The starting design is a nanobody that lays a long loop along a strand of its target, the lectin domain of rat C-type lectin domain family 4 member A.

Target sequence: SKASWSESEKNCFSMGAHLLVIHSKEEQDFITGILNRDAAYFIGLWDSGHRQWQWVSQTPYNASATFWHKGEPSSDDEKCVIINHLNSGWGWNDIPCSGKQQSVCQM

Starting nanobody: QVQLVESGGGLVQPGGSLRLSCAASGFTFRDHAMNWVRQPPGKGLEWVSAISDSNGGTYYADSVEGRFTIIRDNDKKMVYLQMTSLKTEDTAVYYCARVEILNGNIIIINFDPEGQGTQVTVSS

Predicted starting complex, target first:
Amino acid sequence: SKASWSESEKNCFSMGAHLLVIHSKEEQDFITGILNRDAAYFIGLWDSGHRQWQWVSQTPYNASATFWHKGEPSSDDEKCVIINHLNSGWGWNDIPCSGKQQSVCQM
Amino acid sequence: QVQLVESGGGLVQPGGSLRLSCAASGFTFRDHAMNWVRQPPGKGLEWVSAISDSNGGTYYADSVEGRFTIIRDNDKKMVYLQMTSLKTEDTAVYYCARVEILNGNIIIINFDPEGQGTQVTVSS
């Protein structure tokens, strides 16, 4: 079912997990190979303010290992991140944290 | 069409045992790691156990380790959950689902159960 970012993280937490953290191209490629192209999925990346992107796992944000769609991130008030498939392929997009999406949890 | 059909639930007393079954069809069963999740009354889904597709690895939530055993039979396309020493807090609807494993971490895509689940009720 679809839920907001905070609800999704709470659901992951109830299972002893957290929203997905992507450390590398290999991990990005693995995940996108198993996701449904017709859906968008929250991951564990969020903006703590002024485009200070943070992973839920305390992993440092590494600008060299990011997979944003071209032109993203696009808006100060879109503080949560999905992974979705567009005509140009898979990538990350910022969206409002209140938006309802599917999600990926990692244990 | 992917189908997962859970069965084997029932009413048991604390300390009792049950074996849950999950019959799978519509996908290449042996190529997928499988898990059990449960939904206690009035609560969200709670992960229980997982079994890998290739190396036979089994994984358990702390709350069930030592009491539950996950088993798979690739020939019959079945996953089982052998439950022993049942407690009232194990009362839930139990679902099986496919999972992925990435670098030793269990990846859960989409929380929606794929089957109808099977009810386990533990009460004195």

Binder residues 106, 108 and 110 pair their backbones with target Met107, Cys105 and Ser103, while nearby side chains cover a helix bearing target Phe30 and Ile34. Numbering is sequential along each chain, not by an antibody scheme. All structures and effects on binding here are computed, not measured in a laboratory.

## Candidate 1

Problem: What follows from swapping binder asparagine 105 to isoleucine and aspartate 112 to proline?

Solution: The pair is predicted to be severely damaging, leaving no reliable pose. Proline cannot reproduce the aspartate side chain's hydrogen bonding to target Ser1, which may contribute.

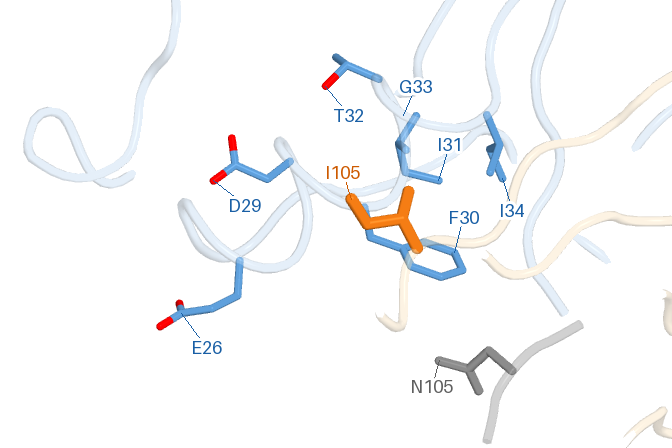
Asparagine 105 to isoleucine, overlaid on the earlier pose near target Phe30 and Ile34, with the old side chain gray, the new orange and target residues blue. Each close-up shows one of several predicted models, with close polar atoms joined by dashes; only those that persist from model to model count as bonds in the text.

## Candidate 2

Problem: What about asparagine 105 to isoleucine, isoleucine 108 to phenylalanine and phenylalanine 111 to histidine?

Solution: These swaps are expected to enhance affinity greatly, making this the current lead. Binder Phe108 keeps the backbone pairing and extends its packing beyond target Met15 and Met107 to Ala17 and Cys105. The other new residues only graze the target, so the larger ring plausibly helps, though its effect is not isolated.

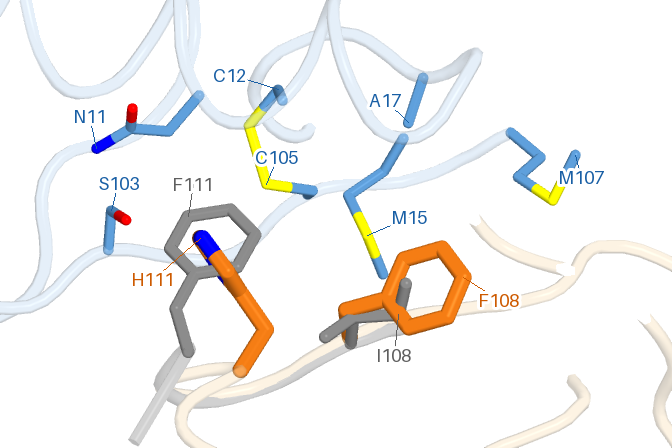
Isoleucine 108 to phenylalanine and phenylalanine 111 to histidine, near target Asn11, Met15 and Cys105.

## Candidate 3

Problem: How do glutamate 100 to leucine, phenylalanine 108 to arginine and asparagine 110 to histidine fare?

Solution: They are expected to reduce affinity sharply. No dependable pose emerges; arginine's charge probably suits the oily patch around target Met15 poorly.

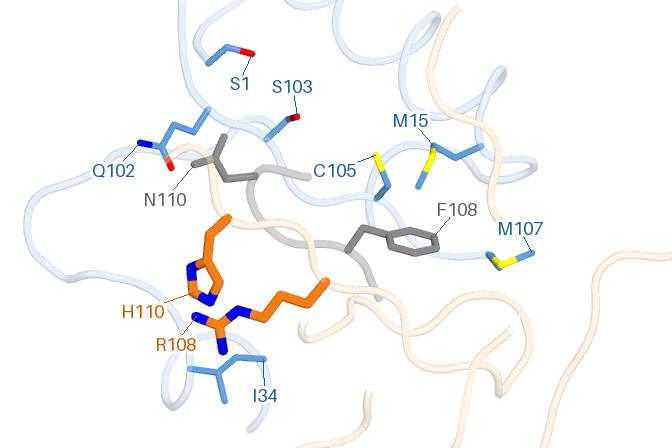
Phenylalanine 108 to arginine and asparagine 110 to histidine, overlaid on the earlier pose near target Met15 and Gln102.

## Candidate 4

Problem: And histidine 32 to tyrosine, phenylalanine 108 to isoleucine and isoleucine 109 to valine?

Solution: Heavy damage is predicted, and placement becomes uncertain. Binder His32 has no stable contact to lose, so smaller side chains against target Met15 and Ile34 seem the likelier cause.

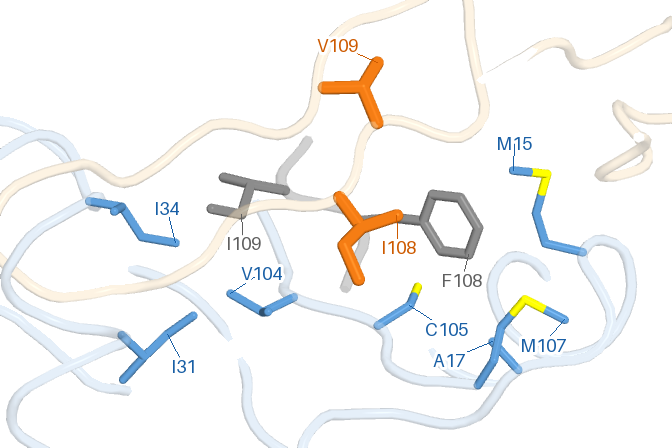
Phenylalanine 108 to isoleucine and isoleucine 109 to valine, overlaid on the earlier pose near target Met15 and Ile34.

## Candidate 5

Problem: What comes of leucine 102 to tyrosine with isoleucine 106 to leucine?

Solution: The pair is predicted to be advantageous and joins the current lead. Binder Tyr102 keeps target Phe30 and adds Glu27, perhaps because a ring with a hydroxyl suits both aromatic and polar neighbours. Binder Leu106 holds target Met107 as before, while binder Ile107 gains target Phe30.

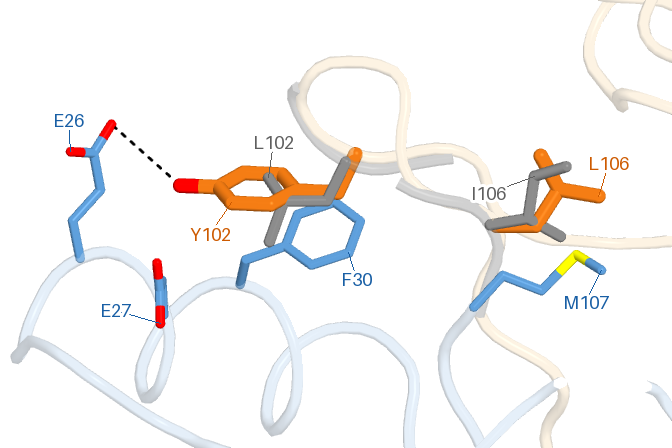
Leucine 102 to tyrosine and isoleucine 106 to leucine, near target Glu27, Phe30 and Met107.

## Candidate 6

Problem: Where do glutamate 100 to leucine, phenylalanine 108 to valine and aspartate 112 to serine take the design?

Solution: They are predicted to be very damaging, with no trustworthy pose. Valine may cover target Met15 too thinly, and serine may fall short of target Ser1.

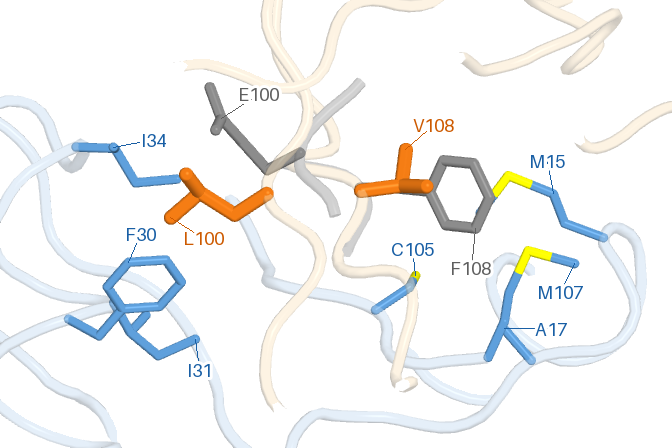
Phenylalanine 108 to valine and glutamate 100 to leucine, near target Met15 and Ile34.

## Candidate 7

Problem: What of glutamate 100 to proline, tyrosine 102 to methionine and phenylalanine 108 to methionine?

Solution: Reduced affinity is expected. All three positions keep their partners, and the first two gain helix contacts. However, binder Val37 leaves target Met15 and binder Leu45 loses its hydrogen bond to target Ser14, possibly outweighing the gains.

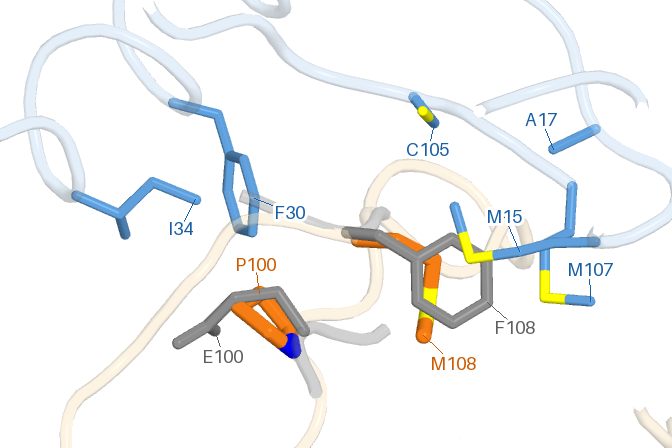
Phenylalanine 108 to methionine and glutamate 100 to proline, near target Met15 and Phe30.

## Candidate 8

Problem: How would you judge phenylalanine 108 to isoleucine, isoleucine 109 to valine and histidine 111 to phenylalanine?

Solution: This set is predicted to be strongly damaging. Valine retains its predecessor's partners, but binder positions 108 and 111 stop packing against target Cys105, and 111 also leaves target Asn11. Backbone pairing survives, suggesting that side-chain coverage matters too.

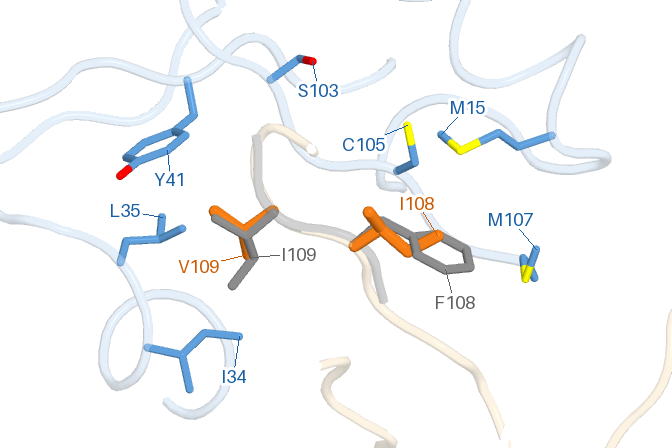
Phenylalanine 108 to isoleucine and isoleucine 109 to valine, near target Tyr41 and Cys105.

## Candidate 9

Problem: What happens with isoleucine 109 to tyrosine, asparagine 110 to tryptophan and aspartate 112 to tyrosine?

Solution: Affinity is expected to fall steeply, and the binder cannot be reliably placed. Bulky rings may crowd the strand and disrupt hydrogen bonds to target Ser1 and Gln102.

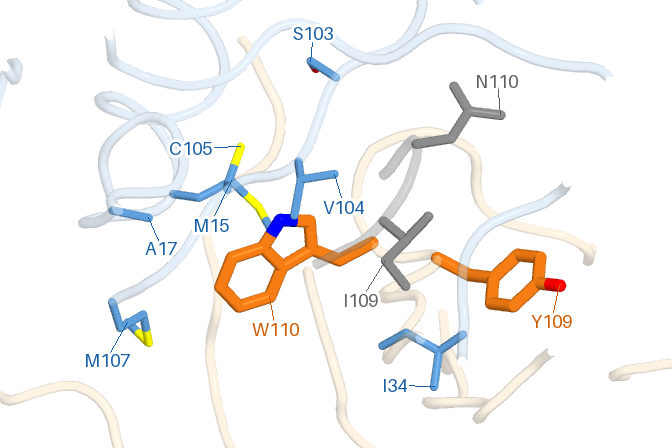
Isoleucine 109 to tyrosine and asparagine 110 to tryptophan, overlaid on the earlier pose near target Ile34 and Ser103.

## Candidate 10

Problem: And glutamate 100 to glycine, tyrosine 102 to leucine and phenylalanine 108 to isoleucine?

Solution: Substantial damage is predicted. Leucine keeps tyrosine's partners, but glycine merely brushes target Ile34 and isoleucine gives up packing against target Cys105. New contacts elsewhere, including with target Gln106, apparently do not compensate.

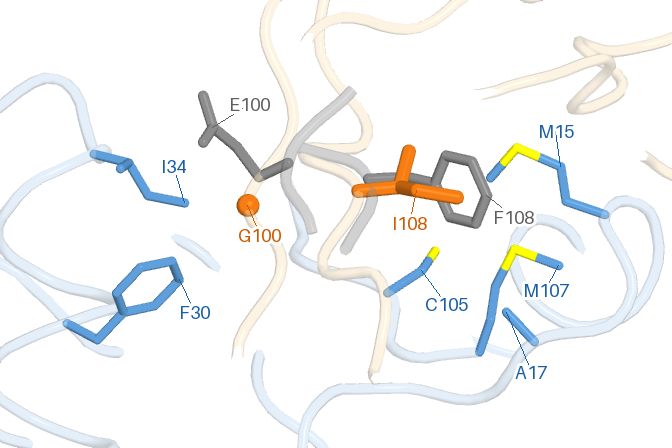
Phenylalanine 108 to isoleucine and glutamate 100 to glycine, near target Ile34 and Cys105.

## Candidate 11

Problem: What do isoleucine 105 to leucine, leucine 106 to isoleucine and isoleucine 107 to asparagine do?

Solution: They are expected to reduce affinity greatly. The pose shifts, and binder position 107 trades packing against target Phe30 for glancing contacts. A polar amide probably fits these largely hydrophobic surroundings badly.

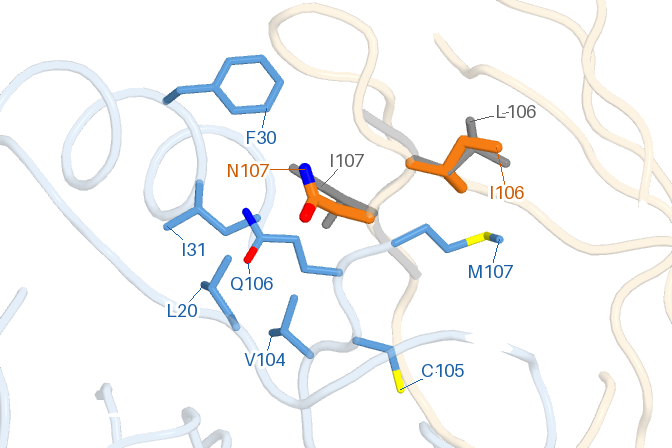
Isoleucine 107 to asparagine and leucine 106 to isoleucine, near target Phe30 and Met107.

## Candidate 12

Problem: How about leucine 106 to methionine, isoleucine 107 to valine and isoleucine 109 to valine?

Solution: Though conservative, the swaps are predicted to be highly damaging. Binder Val107 exchanges target Phe30 for Ile31 and Gln106, and binder Val109 loses target Ile34 and Leu35. Valine at 109 reaches both in candidate 8, so shortening alone seems an incomplete explanation.

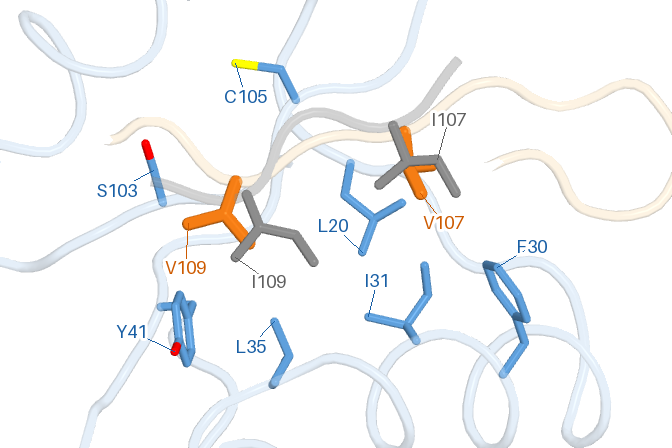
Isoleucines 107 and 109 to valine, near target Phe30, Leu35 and Tyr41.

## Candidate 13

Problem: What results from tyrosine 102 to leucine with leucine 106 to glutamine?

Solution: A large reduction in affinity is expected, without a credible pose. Earlier designs dock with binder Leu102, so suspicion falls on polar glutamine beside target Met107.

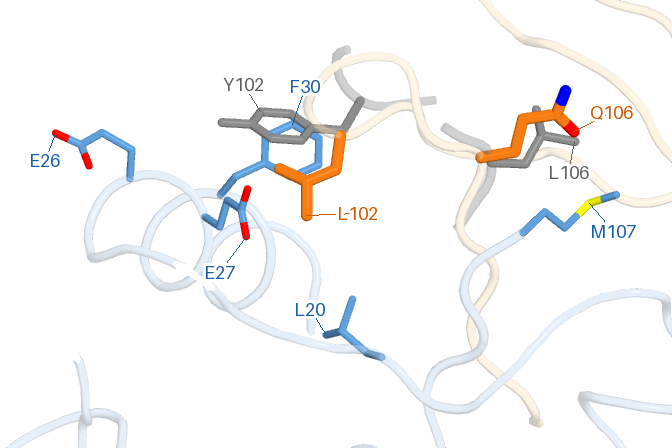
Tyrosine 102 to leucine and leucine 106 to glutamine, near target Phe30 and Met107.

## Candidate 14

Problem: What about leucine 106 to alanine, phenylalanine 108 to methionine and asparagine 110 to serine?

Solution: Together they are predicted to be severely damaging, and the pose is unresolved. Alanine and serine may be too short to cover target Met107 and Gln102.

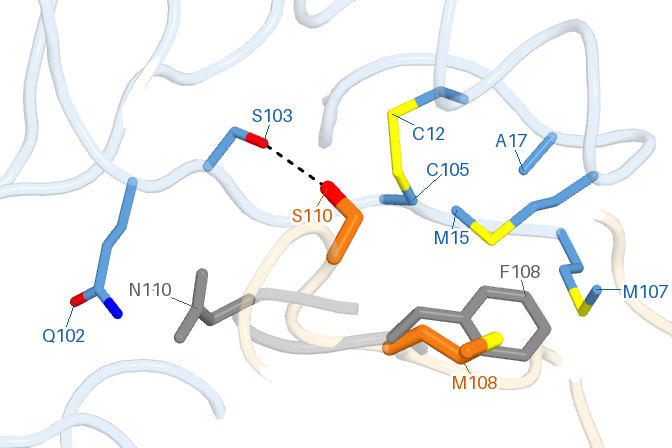
Phenylalanine 108 to methionine and asparagine 110 to serine, near target Met15 and Gln102.

## Candidate 15

Problem: How do isoleucine 105 to serine and aspartate 112 to glycine fare?

Solution: Expected affinity drops sharply. Binder position 105 only skims the target either way, whereas glycine loses aspartate's hydrogen bond and packing with target Ser1, the more plausible cost.

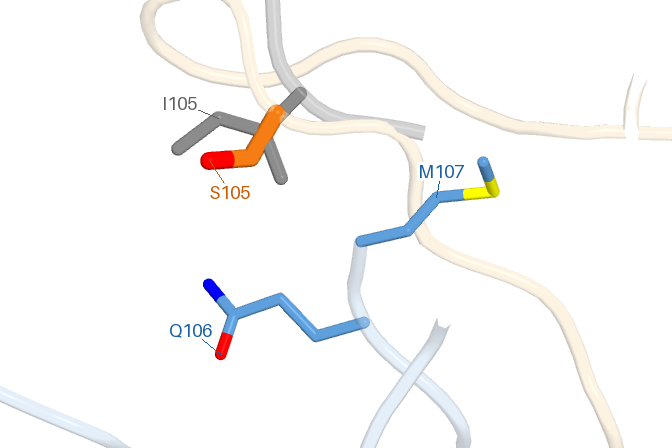
Isoleucine 105 to serine, near target Gln106 and Met107.

## Candidate 16

Problem: And glutamate 100 to glycine, asparagine 103 to glycine and histidine 111 to leucine?

Solution: The prediction is strongly damaging. Binder position 100 nearly loses target Ile34, and leucine drops histidine's contacts with target Asn11 and Cys105. The glycines may also loosen the loop.

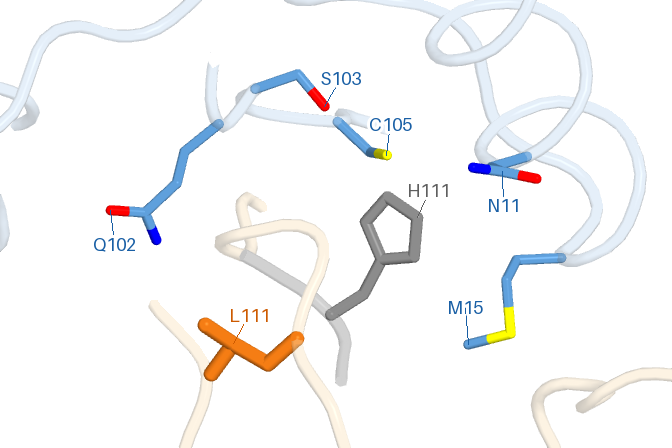
Histidine 111 to leucine, near target Asn11 and Cys105.

## Candidate 17

Problem: What follows from tyrosine 102 to tryptophan and asparagine 110 to histidine?

Solution: The pair is expected to reduce affinity. Tryptophan adds target Glu26, but histidine forfeits hydrogen bonds to target Ser1, Gln102 and Ser103, probably the weightier change.

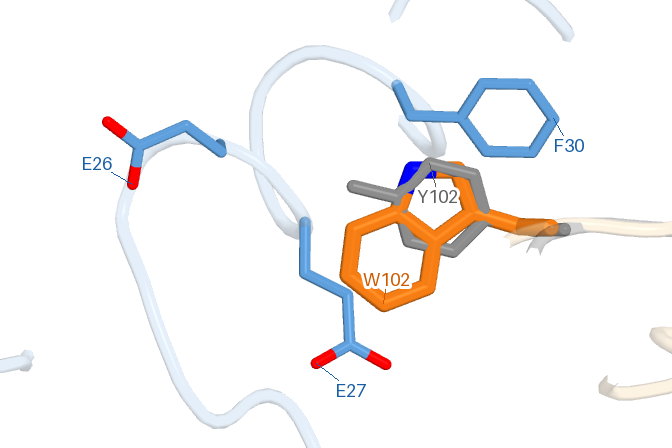
Tyrosine 102 to tryptophan, near target Glu26, Glu27 and Phe30.

## What the target wants

Candidate 5 is the overall best, predicted to bind far better than the start. It carries the swaps to Tyr102, Ile105, Leu106, Phe108 and His111.

Final sequence: QVQLVESGGGLVQPGGSLRLSCAASGFTFRDHAMNWVRQPPGKGLEWVSAISDSNGGTYYADSVEGRFTIIRDNDKKMVYLQMTSLKTEDTAVYYCARVEIYNGILIFINHDPEGQGTQVTVSS

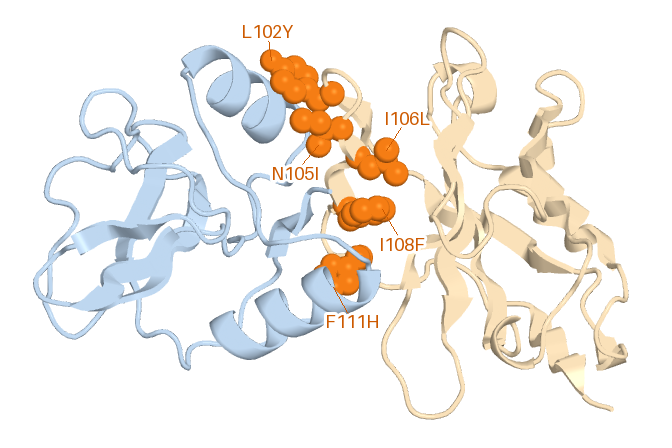
The final complex, with the target pale blue, the binder pale orange and side chains that differ from the start as orange spheres.

The predictions favor backbone pairing through binder positions 106, 108 and 110, surrounded by hydrophobic packing: phenylalanine at 108 over target Met15 and Cys105, leucine at 106 against target Met107, and isoleucines at 107 and 109 against target Phe30 and Ile34. Binder Val37, Leu45 and Trp47 help enclose target Met15. Around this core, they favor tyrosine at 102 along the helix, histidine at 111 beside target Asn11, and compact hydrogen-bonding asparagine and aspartate at 110 and 112 near target Ser1.

Because the swaps come in groups, each preference is an inference. On that evidence, avoid polar or smaller side chains at binder positions 106 to 109, rings at 110, glycine at 100, and losing the aspartate at 112.